# Refining a nanobody against ribosomal protein uS9A

Our target is the eukaryotic small ribosomal subunit protein uS9A: MQSVQCFGKKGNATAVAHCKVGKGLIKVNGAPLSLVQPEILRMKVYEPILVAGADKFAGVDIRVRVSGGGHVSQIYAIRQAISKAIVAYYQKFVDEHSKAELKKALITYDRTLLVADPRRMEPKKFGGHGARARQQKSYR

Our starting nanobody, numbered sequentially along its chain, is: QLQLVESGGGLVQAGGSLRLSCTASGSVHIMGWFRQGPGKEREFVAYIFWDSGYTYYADSVKGRFTISRDNAKNTLYLQMNSLKSEDTAVYYCAALPNGLTIRSVWGKGTRVTVSS

Modelled complex:
């Protein structure tokens, strides 16, 4: 009953986060958050937890399923899904004041935790089918 | 049970420096510093991933504060340079221990007062 579902997206990657009452378990595609690949980007999925405060997550379990895109895009989708899920959970089951404080902390740190990154909207990749310039896609 | 012991707080003049320390009694995944100024909510200052050494800083302290760790002593540090009156706060050491669940362990805090 006390649960929410939210989506995170980056490029072709989509992450779906299910957040419910729990004891602080966060898993991605069945694996603990501490084992998310690639290791060099693992810190990015921890950012919403560290910035908002880990205590905000201690009373919930979050299960994320991610698909599509590459490894970098999936990491950004996951972090957005987690961020949206904890905000939605607080709005629905806690109160608006606590939710507003949480949302403010996340946005102040990095807007892309809650809002799509507009830089993927750059149109420079299309000028023909020899699209060499667009193979560089690692914007975070 | 993981315990954090902080030290290094005190009174310092603006423009001065201070170094905070925090010793952990057990295995940690991520450690960091938070602070709470008079009449303000607690805010993050910096954190470090224990194994990789990756660091991250709040914009308000970038270039002035340096977080580091000594694996052999299981100790976290915060070197605070070019201190401002706005840096006056109780500074808390925090850790996410190794494990499956997300939760924080907090130190008792150490007071830093920056006088103008």

Every structure and outcome we discuss is a computed prediction, and none has been measured in the laboratory.

## Round 1: L96F

We begin with L96F, and predicted binding is reduced. The binder's Leu96, in the CDR3 loop, rests against Tyr46 and Leu50 on a target helix. With phenylalanine there, the nanobody cannot be placed reliably. Both side chains are hydrophobic, so the trouble may be the ring's size or shape. We keep leucine.

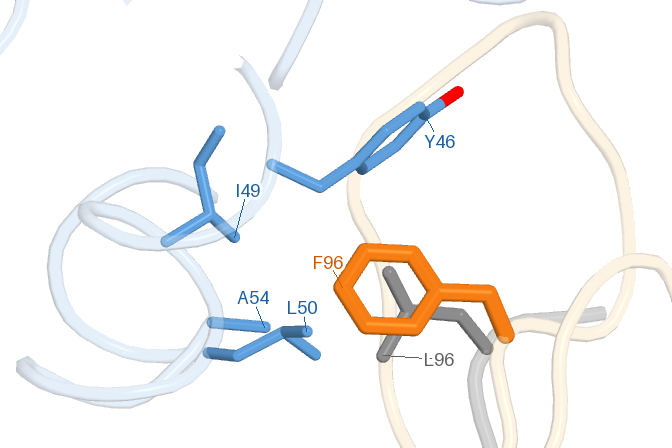
L96F is shown with the old side chain in gray, the new one in orange, and target Tyr46, Ile49, Leu50 and Ala54 in blue. Only one of the repeated predictions is pictured each time, with dashes for its possible hydrogen bonds; the discussion ignores those that don't recur across predictions.

## Round 2: F49N and S104G

Next we pair F49N with S104G, and the modelled interaction gets much weaker. The binder's Phe49 covers target Met43, Tyr46 and Leu50, while its Ser104 only grazes target Ala54 and Asp55. The variant has no dependable binding arrangement. Asparagine is a poor cover for a hydrophobic patch, and glycine can loosen a loop, so either could be responsible.

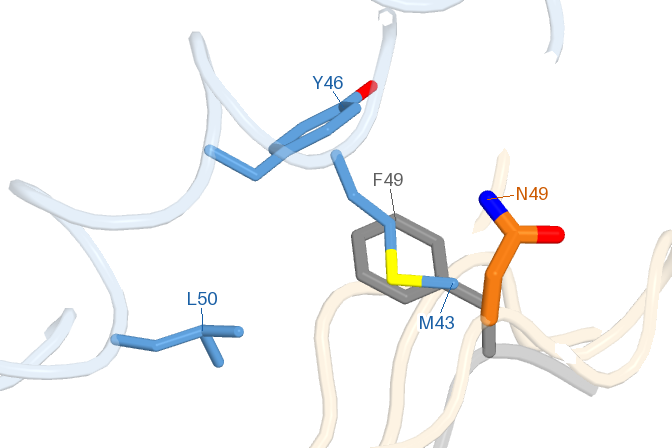
F49N is shown beside target Met43, Tyr46 and Leu50.

## Round 3: H29E and F49W

With H29E and F49W together, predicted affinity increases greatly. The binder's His29 lies against target Ser34 and Tyr46, whereas Glu29 finds no lasting partner. Trp49 keeps phenylalanine's contacts with target Met43 and Tyr46, though here it misses Leu50. Elsewhere, binder Phe44 picks up target Val51, and binder Arg42 approaches the similarly charged Lys56 of the target.

The broader tryptophan ring plausibly suits the methionine and tyrosine, but we cannot divide the credit between the substitutions. We carry both forward in the best design so far.

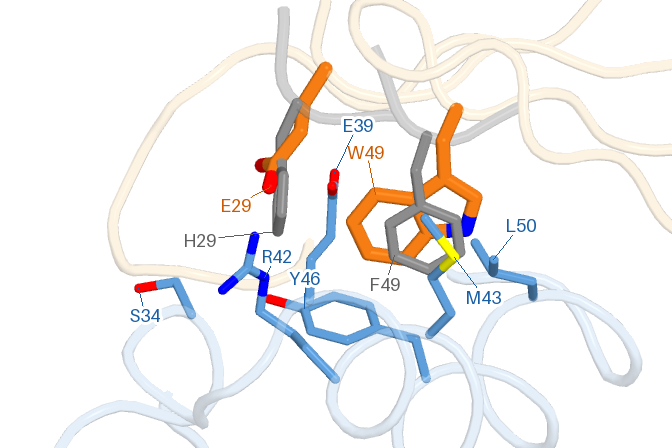
F49W and H29E appear with target Ser34, Met43, Tyr46 and Leu50.

## Round 4: I30L and Y47F

On that new background we try I30L with Y47F, and the design ranks far lower. The binder's Ile30 and Tyr47 both touch target Leu50. Their replacements keep that contact and add target Met43, and Leu30 reaches target Tyr46 too. However, the salt bridge from binder Arg42 to target Asp55 disappears, as does packing against target Gly53 and Glu101. Local gains may come at the expense of the wider fit, and we keep neither substitution.

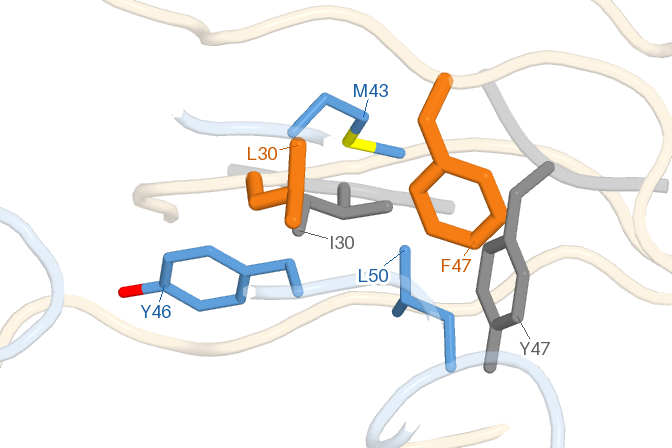
I30L and Y47F are drawn with target Met43, Tyr46 and Leu50.

## Round 5: L96W

Now we make L96W, and predicted binding is sharply reduced. In the best design so far, Leu96 touches target Leu50 and Ala54, and tryptophan retains only Leu50. Binder Gly99 gains a backbone hydrogen bond to target Tyr46, but the one between binder Ile102 and target Gly24 is lost, along with binder Thr101's packing there. The bulky ring seems to push CDR3 out of position.

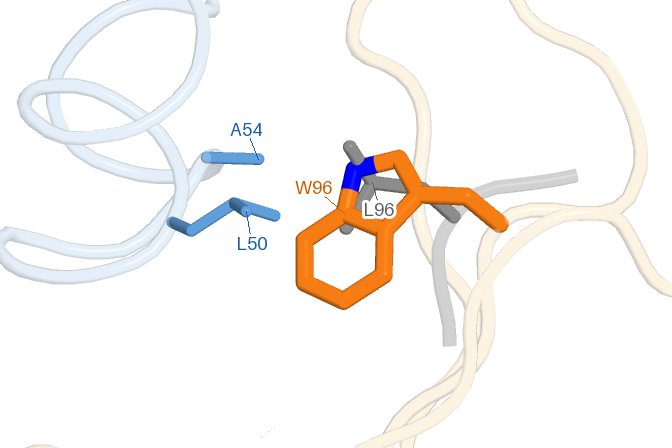
L96W is shown next to target Leu50 and Ala54.

## Round 6: I102N and S104G

Combining I102N with S104G makes the modelled interaction far weaker. Besides its backbone bond to target Gly24, binder Ile102 nestles among target Ile26, Tyr46, Ile49, Ala54 and Phe57, and binder Ser104 also meets Ala54. After the change, no convincing complex emerges. Burying a polar amide among those side chains is probably costly, although the glycine may contribute.

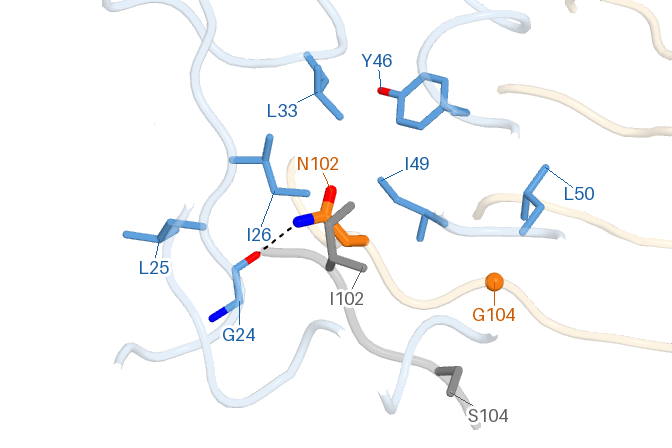
I102N and S104G appear with target residues including Gly24, Ile26, Tyr46 and Ile49.

## Round 7: S104I

What about S104I on its own? Predicted affinity decreases steeply. The binder's small, polar Ser104 sits against target Ala54, and with isoleucine the nanobody's placement becomes uncertain. We have no new contacts to inspect, but a larger, branched side chain may fit poorly so close to the helix.

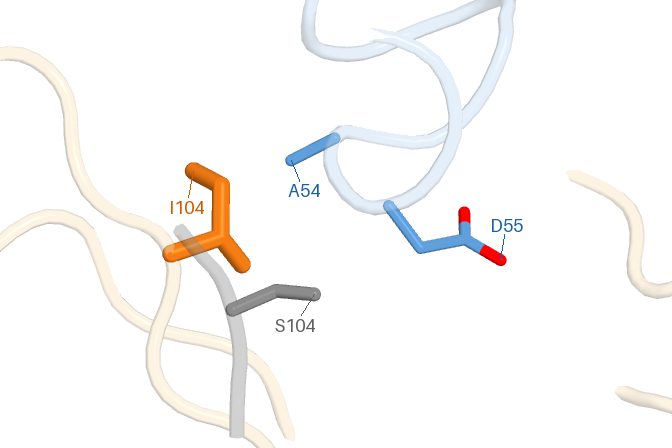
S104I is drawn beside target Ala54 and Asp55.

## Round 8: Y47I

We turn to Y47I in the nanobody framework, and it ranks much lower. Binder Tyr47 leans on target Leu50, while the isoleucine variant settles into no trustworthy arrangement. Hydrophobic character alone is apparently not enough at this position, and shape may matter.

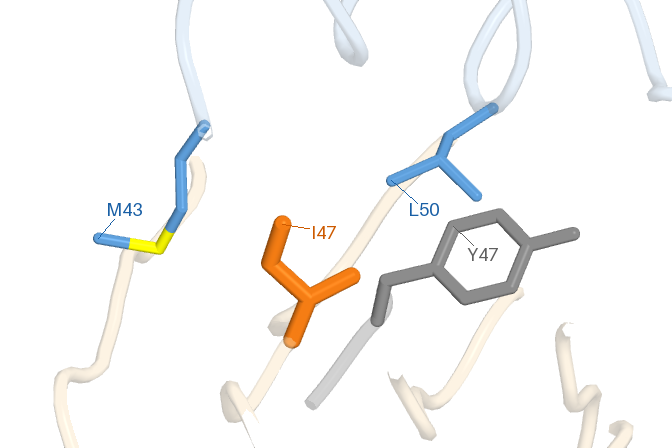
Y47I is shown with target Met43 and Leu50.

## Round 9: G99D and S104A

When G99D comes with S104A, predicted binding is greatly reduced. Binder Gly99 has no stable contact, and aspartate merely brushes target Ser34. Alanine keeps only a trace of serine's contact with target Ala54. Binder Glu29 gains a salt bridge to target Arg42, but binder Arg42 loses its bridge to target Asp55, and binder Ile102 leaves target Phe57. Either substitution could be reshaping the loop.

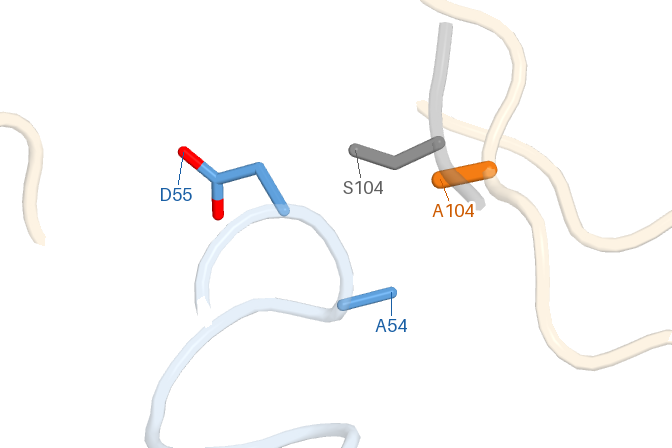
S104A appears alongside target Ala54 and Asp55.

## Round 10: I30E

With I30E, the modelled interaction gets much weaker. The binder's Ile30, in CDR1, lies against target Leu50, and the glutamate variant cannot be positioned with confidence. A likely reason is that a charged group gives up water at this hydrophobic spot and gets little in return.

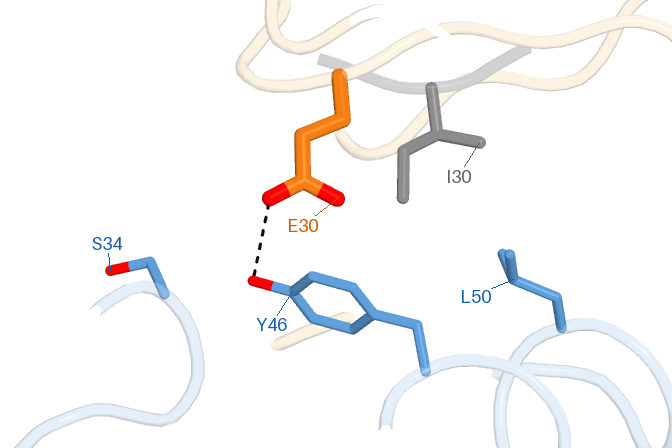
I30E is shown near target Ser34, Tyr46 and Leu50.

## Round 11: L100D and S104A

Here we make L100D and S104A, and predicted affinity decreases. Aspartate still touches target Pro32, as binder Leu100 does, while alanine only skims target Ala54 and Asp55. Proline's nonpolar ring may prefer leucine, or the serine may be missed. The loss is smaller than in round 9, which shares S104A, suggesting that aspartate is better tolerated at binder position 100 than at 99.

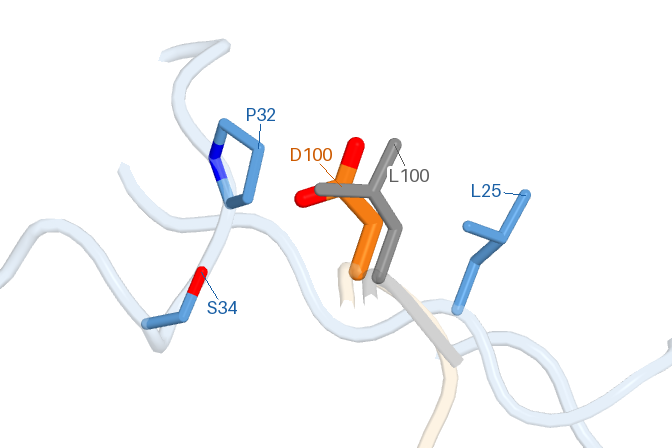
L100D is drawn with target Leu25, Pro32 and Ser34.

## Round 12: L96Y

The substitution L96Y ranks lower than the best design so far. Tyrosine meets target Leu50 and Ala54 just as leucine does, so the contacts do not explain the loss. Still, phenylalanine, tryptophan and tyrosine have each fallen short here, which suggests that this position suits a smaller, aliphatic side chain.

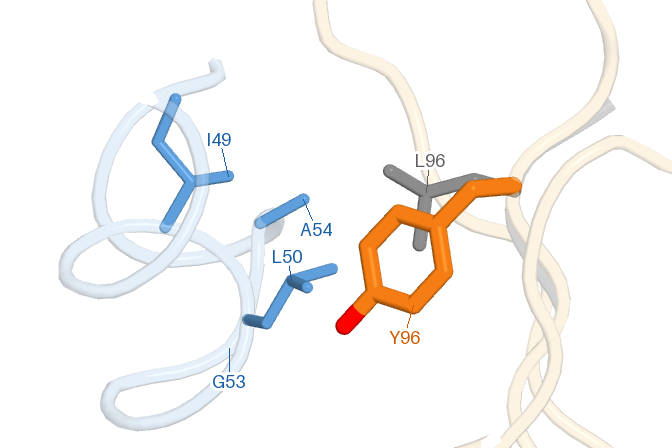
L96Y appears with target Ile49, Leu50, Gly53 and Ala54.

## Round 13: Y56V

We move to Y56V, and predicted binding is improved. The binder's Tyr56, at the end of CDR2, contacts target Glu47 and Tyr109, and valine keeps only Tyr109. Perhaps the compact side chain preserves useful hydrophobic packing while leaving the charged glutamate freer to meet water. Val56 joins Glu29 and Trp49 in the best design so far.

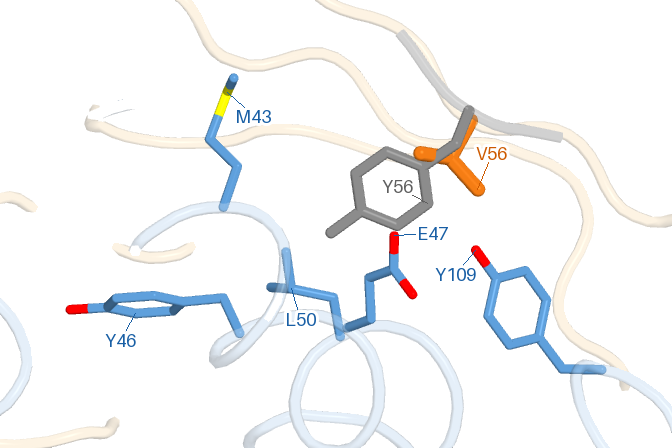
Y56V is shown among target residues including Glu47 and Tyr109.

## Round 14: Y54W

Nearby we try Y54W, and the modelled interaction gets weaker. Binder Tyr54 rests on target Met43. Tryptophan keeps that contact and adds target Ile40, while binder Leu96 gains packing against target Leu50 and Ala54. Those gains leave the decline unexplained, so touching more of the target is no guarantee of progress. Tyrosine stays.

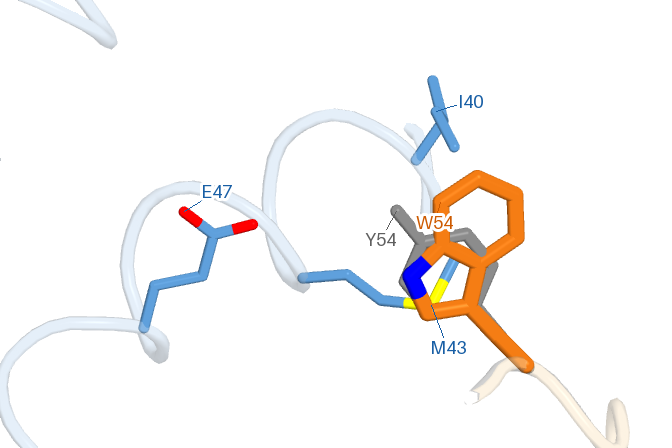
Y54W is drawn beside target Ile40, Met43 and Glu47.

## Round 15: Y47N and G99T

Pairing Y47N with G99T leaves predicted binding essentially unchanged. Asparagine maintains tyrosine's contact with target Leu50. Unlike glycine, binder Thr99 engages target Tyr46, through packing and a backbone hydrogen bond. Meanwhile, binder Phe34, Thr101 and Ser104 lose their respective packing against target Val51, Gly24 and Ala54. Gains and losses may cancel, or both substitutions may be nearly neutral. Neither is carried forward.

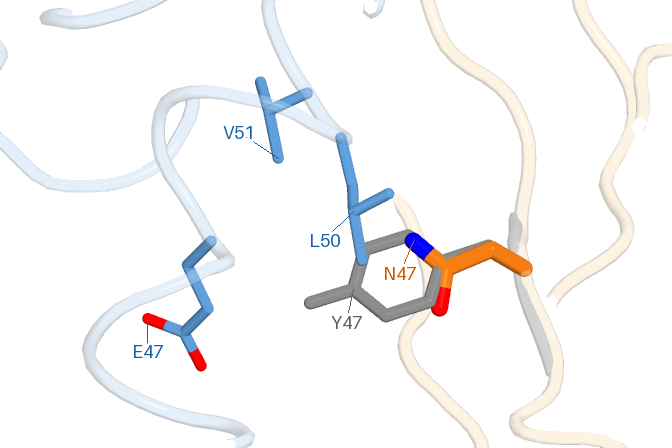
Y47N appears with target Glu47, Leu50 and Val51.

## Round 16: I102T

With I102T alone, predicted affinity decreases sharply. Threonine still touches target Gly24 and Phe57, but it gives up isoleucine's contacts with Ile26, Ile49 and Ala54, and the backbone hydrogen bond to Gly24. The binder's neighboring Thr101 and Ser104 lose packing too. Consistent with round 6, we can infer that filling this hydrophobic pocket helps anchor the loop.

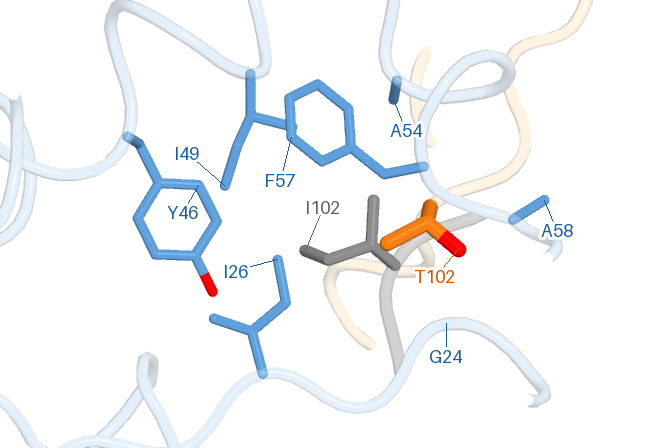
I102T is shown with target Gly24, Ile26, Ile49, Ala54 and Phe57.

## Round 17: L100W

Next comes L100W, and the design ranks far lower. Binder Leu100 sits against target Pro32, whereas tryptophan leaves the proline and makes only glancing contact with target Gly24, Leu25 and Ser34. The large ring probably cannot settle where leucine does.

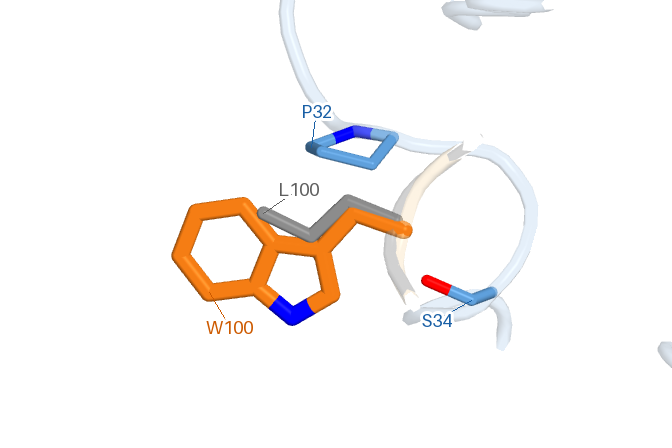
L100W is drawn near target Pro32 and Ser34.

## Round 18: S104F

We make S104F, and predicted binding is strongly reduced. In the best design so far, Ser104 touches target Ala54 and forms a hydrogen bond to the backbone of target Asp55. Phenylalanine spreads over target Leu50, Gly53 and Ala54 but cannot make that bond. Binder Trp106 gains a hydrogen bond to Asp55, while binder Arg42 loses one to the backbone of target Ala52. As with isoleucine, added bulk and a missing hydroxyl may both matter.

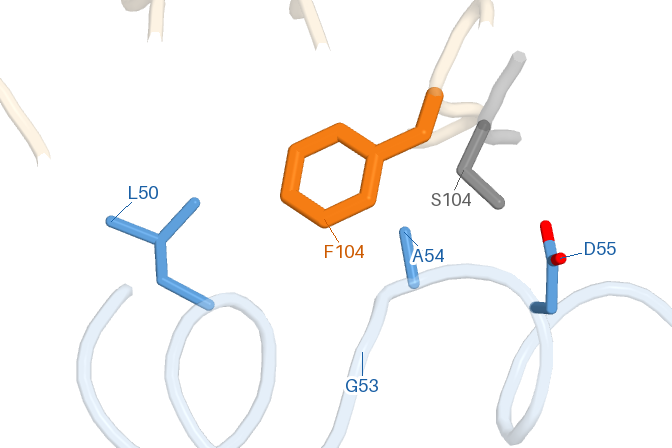
S104F appears with target Leu50, Gly53, Ala54 and Asp55.

## The resulting design

The best design overall comes from round 13. It carries H29E, F49W and Y56V, ranks far higher than the start, and has a confidently predicted interface.

Its sequence is: QLQLVESGGGLVQAGGSLRLSCTASGSVEIMGWFRQGPGKEREFVAYIWWDSGYTVYADSVKGRFTISRDNAKNTLYLQMNSLKSEDTAVYYCAALPNGLTIRSVWGKGTRVTVSS

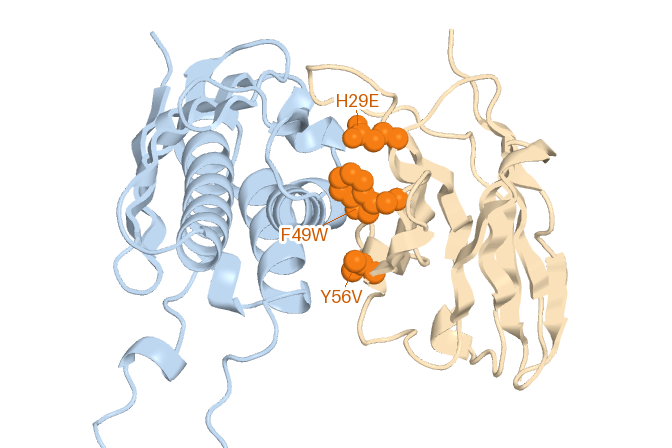
The whole final complex shows the target in pale blue and the binder in pale orange, with side chains that differ from the start as orange spheres.

## What this target wants from a binder

The predictions favor hydrophobic cover for the target's helical face at Met43, Tyr46 and Leu50. The binder supplies it with Ile30, Tyr47, Trp49 and Tyr54, although the gain with Trp49 is seen only alongside Glu29. Position 47 need not be aromatic, since asparagine is tolerated in the company of Thr99. At binder position 56, a compact valine against target Tyr109 is preferred to tyrosine.

In CDR3, they favor Ile102, with its side chain among target Ile26, Ile49, Ala54 and Phe57 and its backbone hydrogen-bonded to target Gly24. Leucine suits binder positions 96 and 100, and a small serine, able to bond to the target backbone, suits 104. Outside that loop, the salt bridge from binder Arg42 to target Asp55 looks worth preserving, though no substitution tests it directly.

The predictions argue against aromatic rings at binder position 96, tryptophan at 54 or 100, isoleucine at 47, bulky hydrophobic residues at 104, a negative charge at 30 and polar residues at 102. On this target, they favor side chains that fit their own spot while leaving the rest of the interface in place.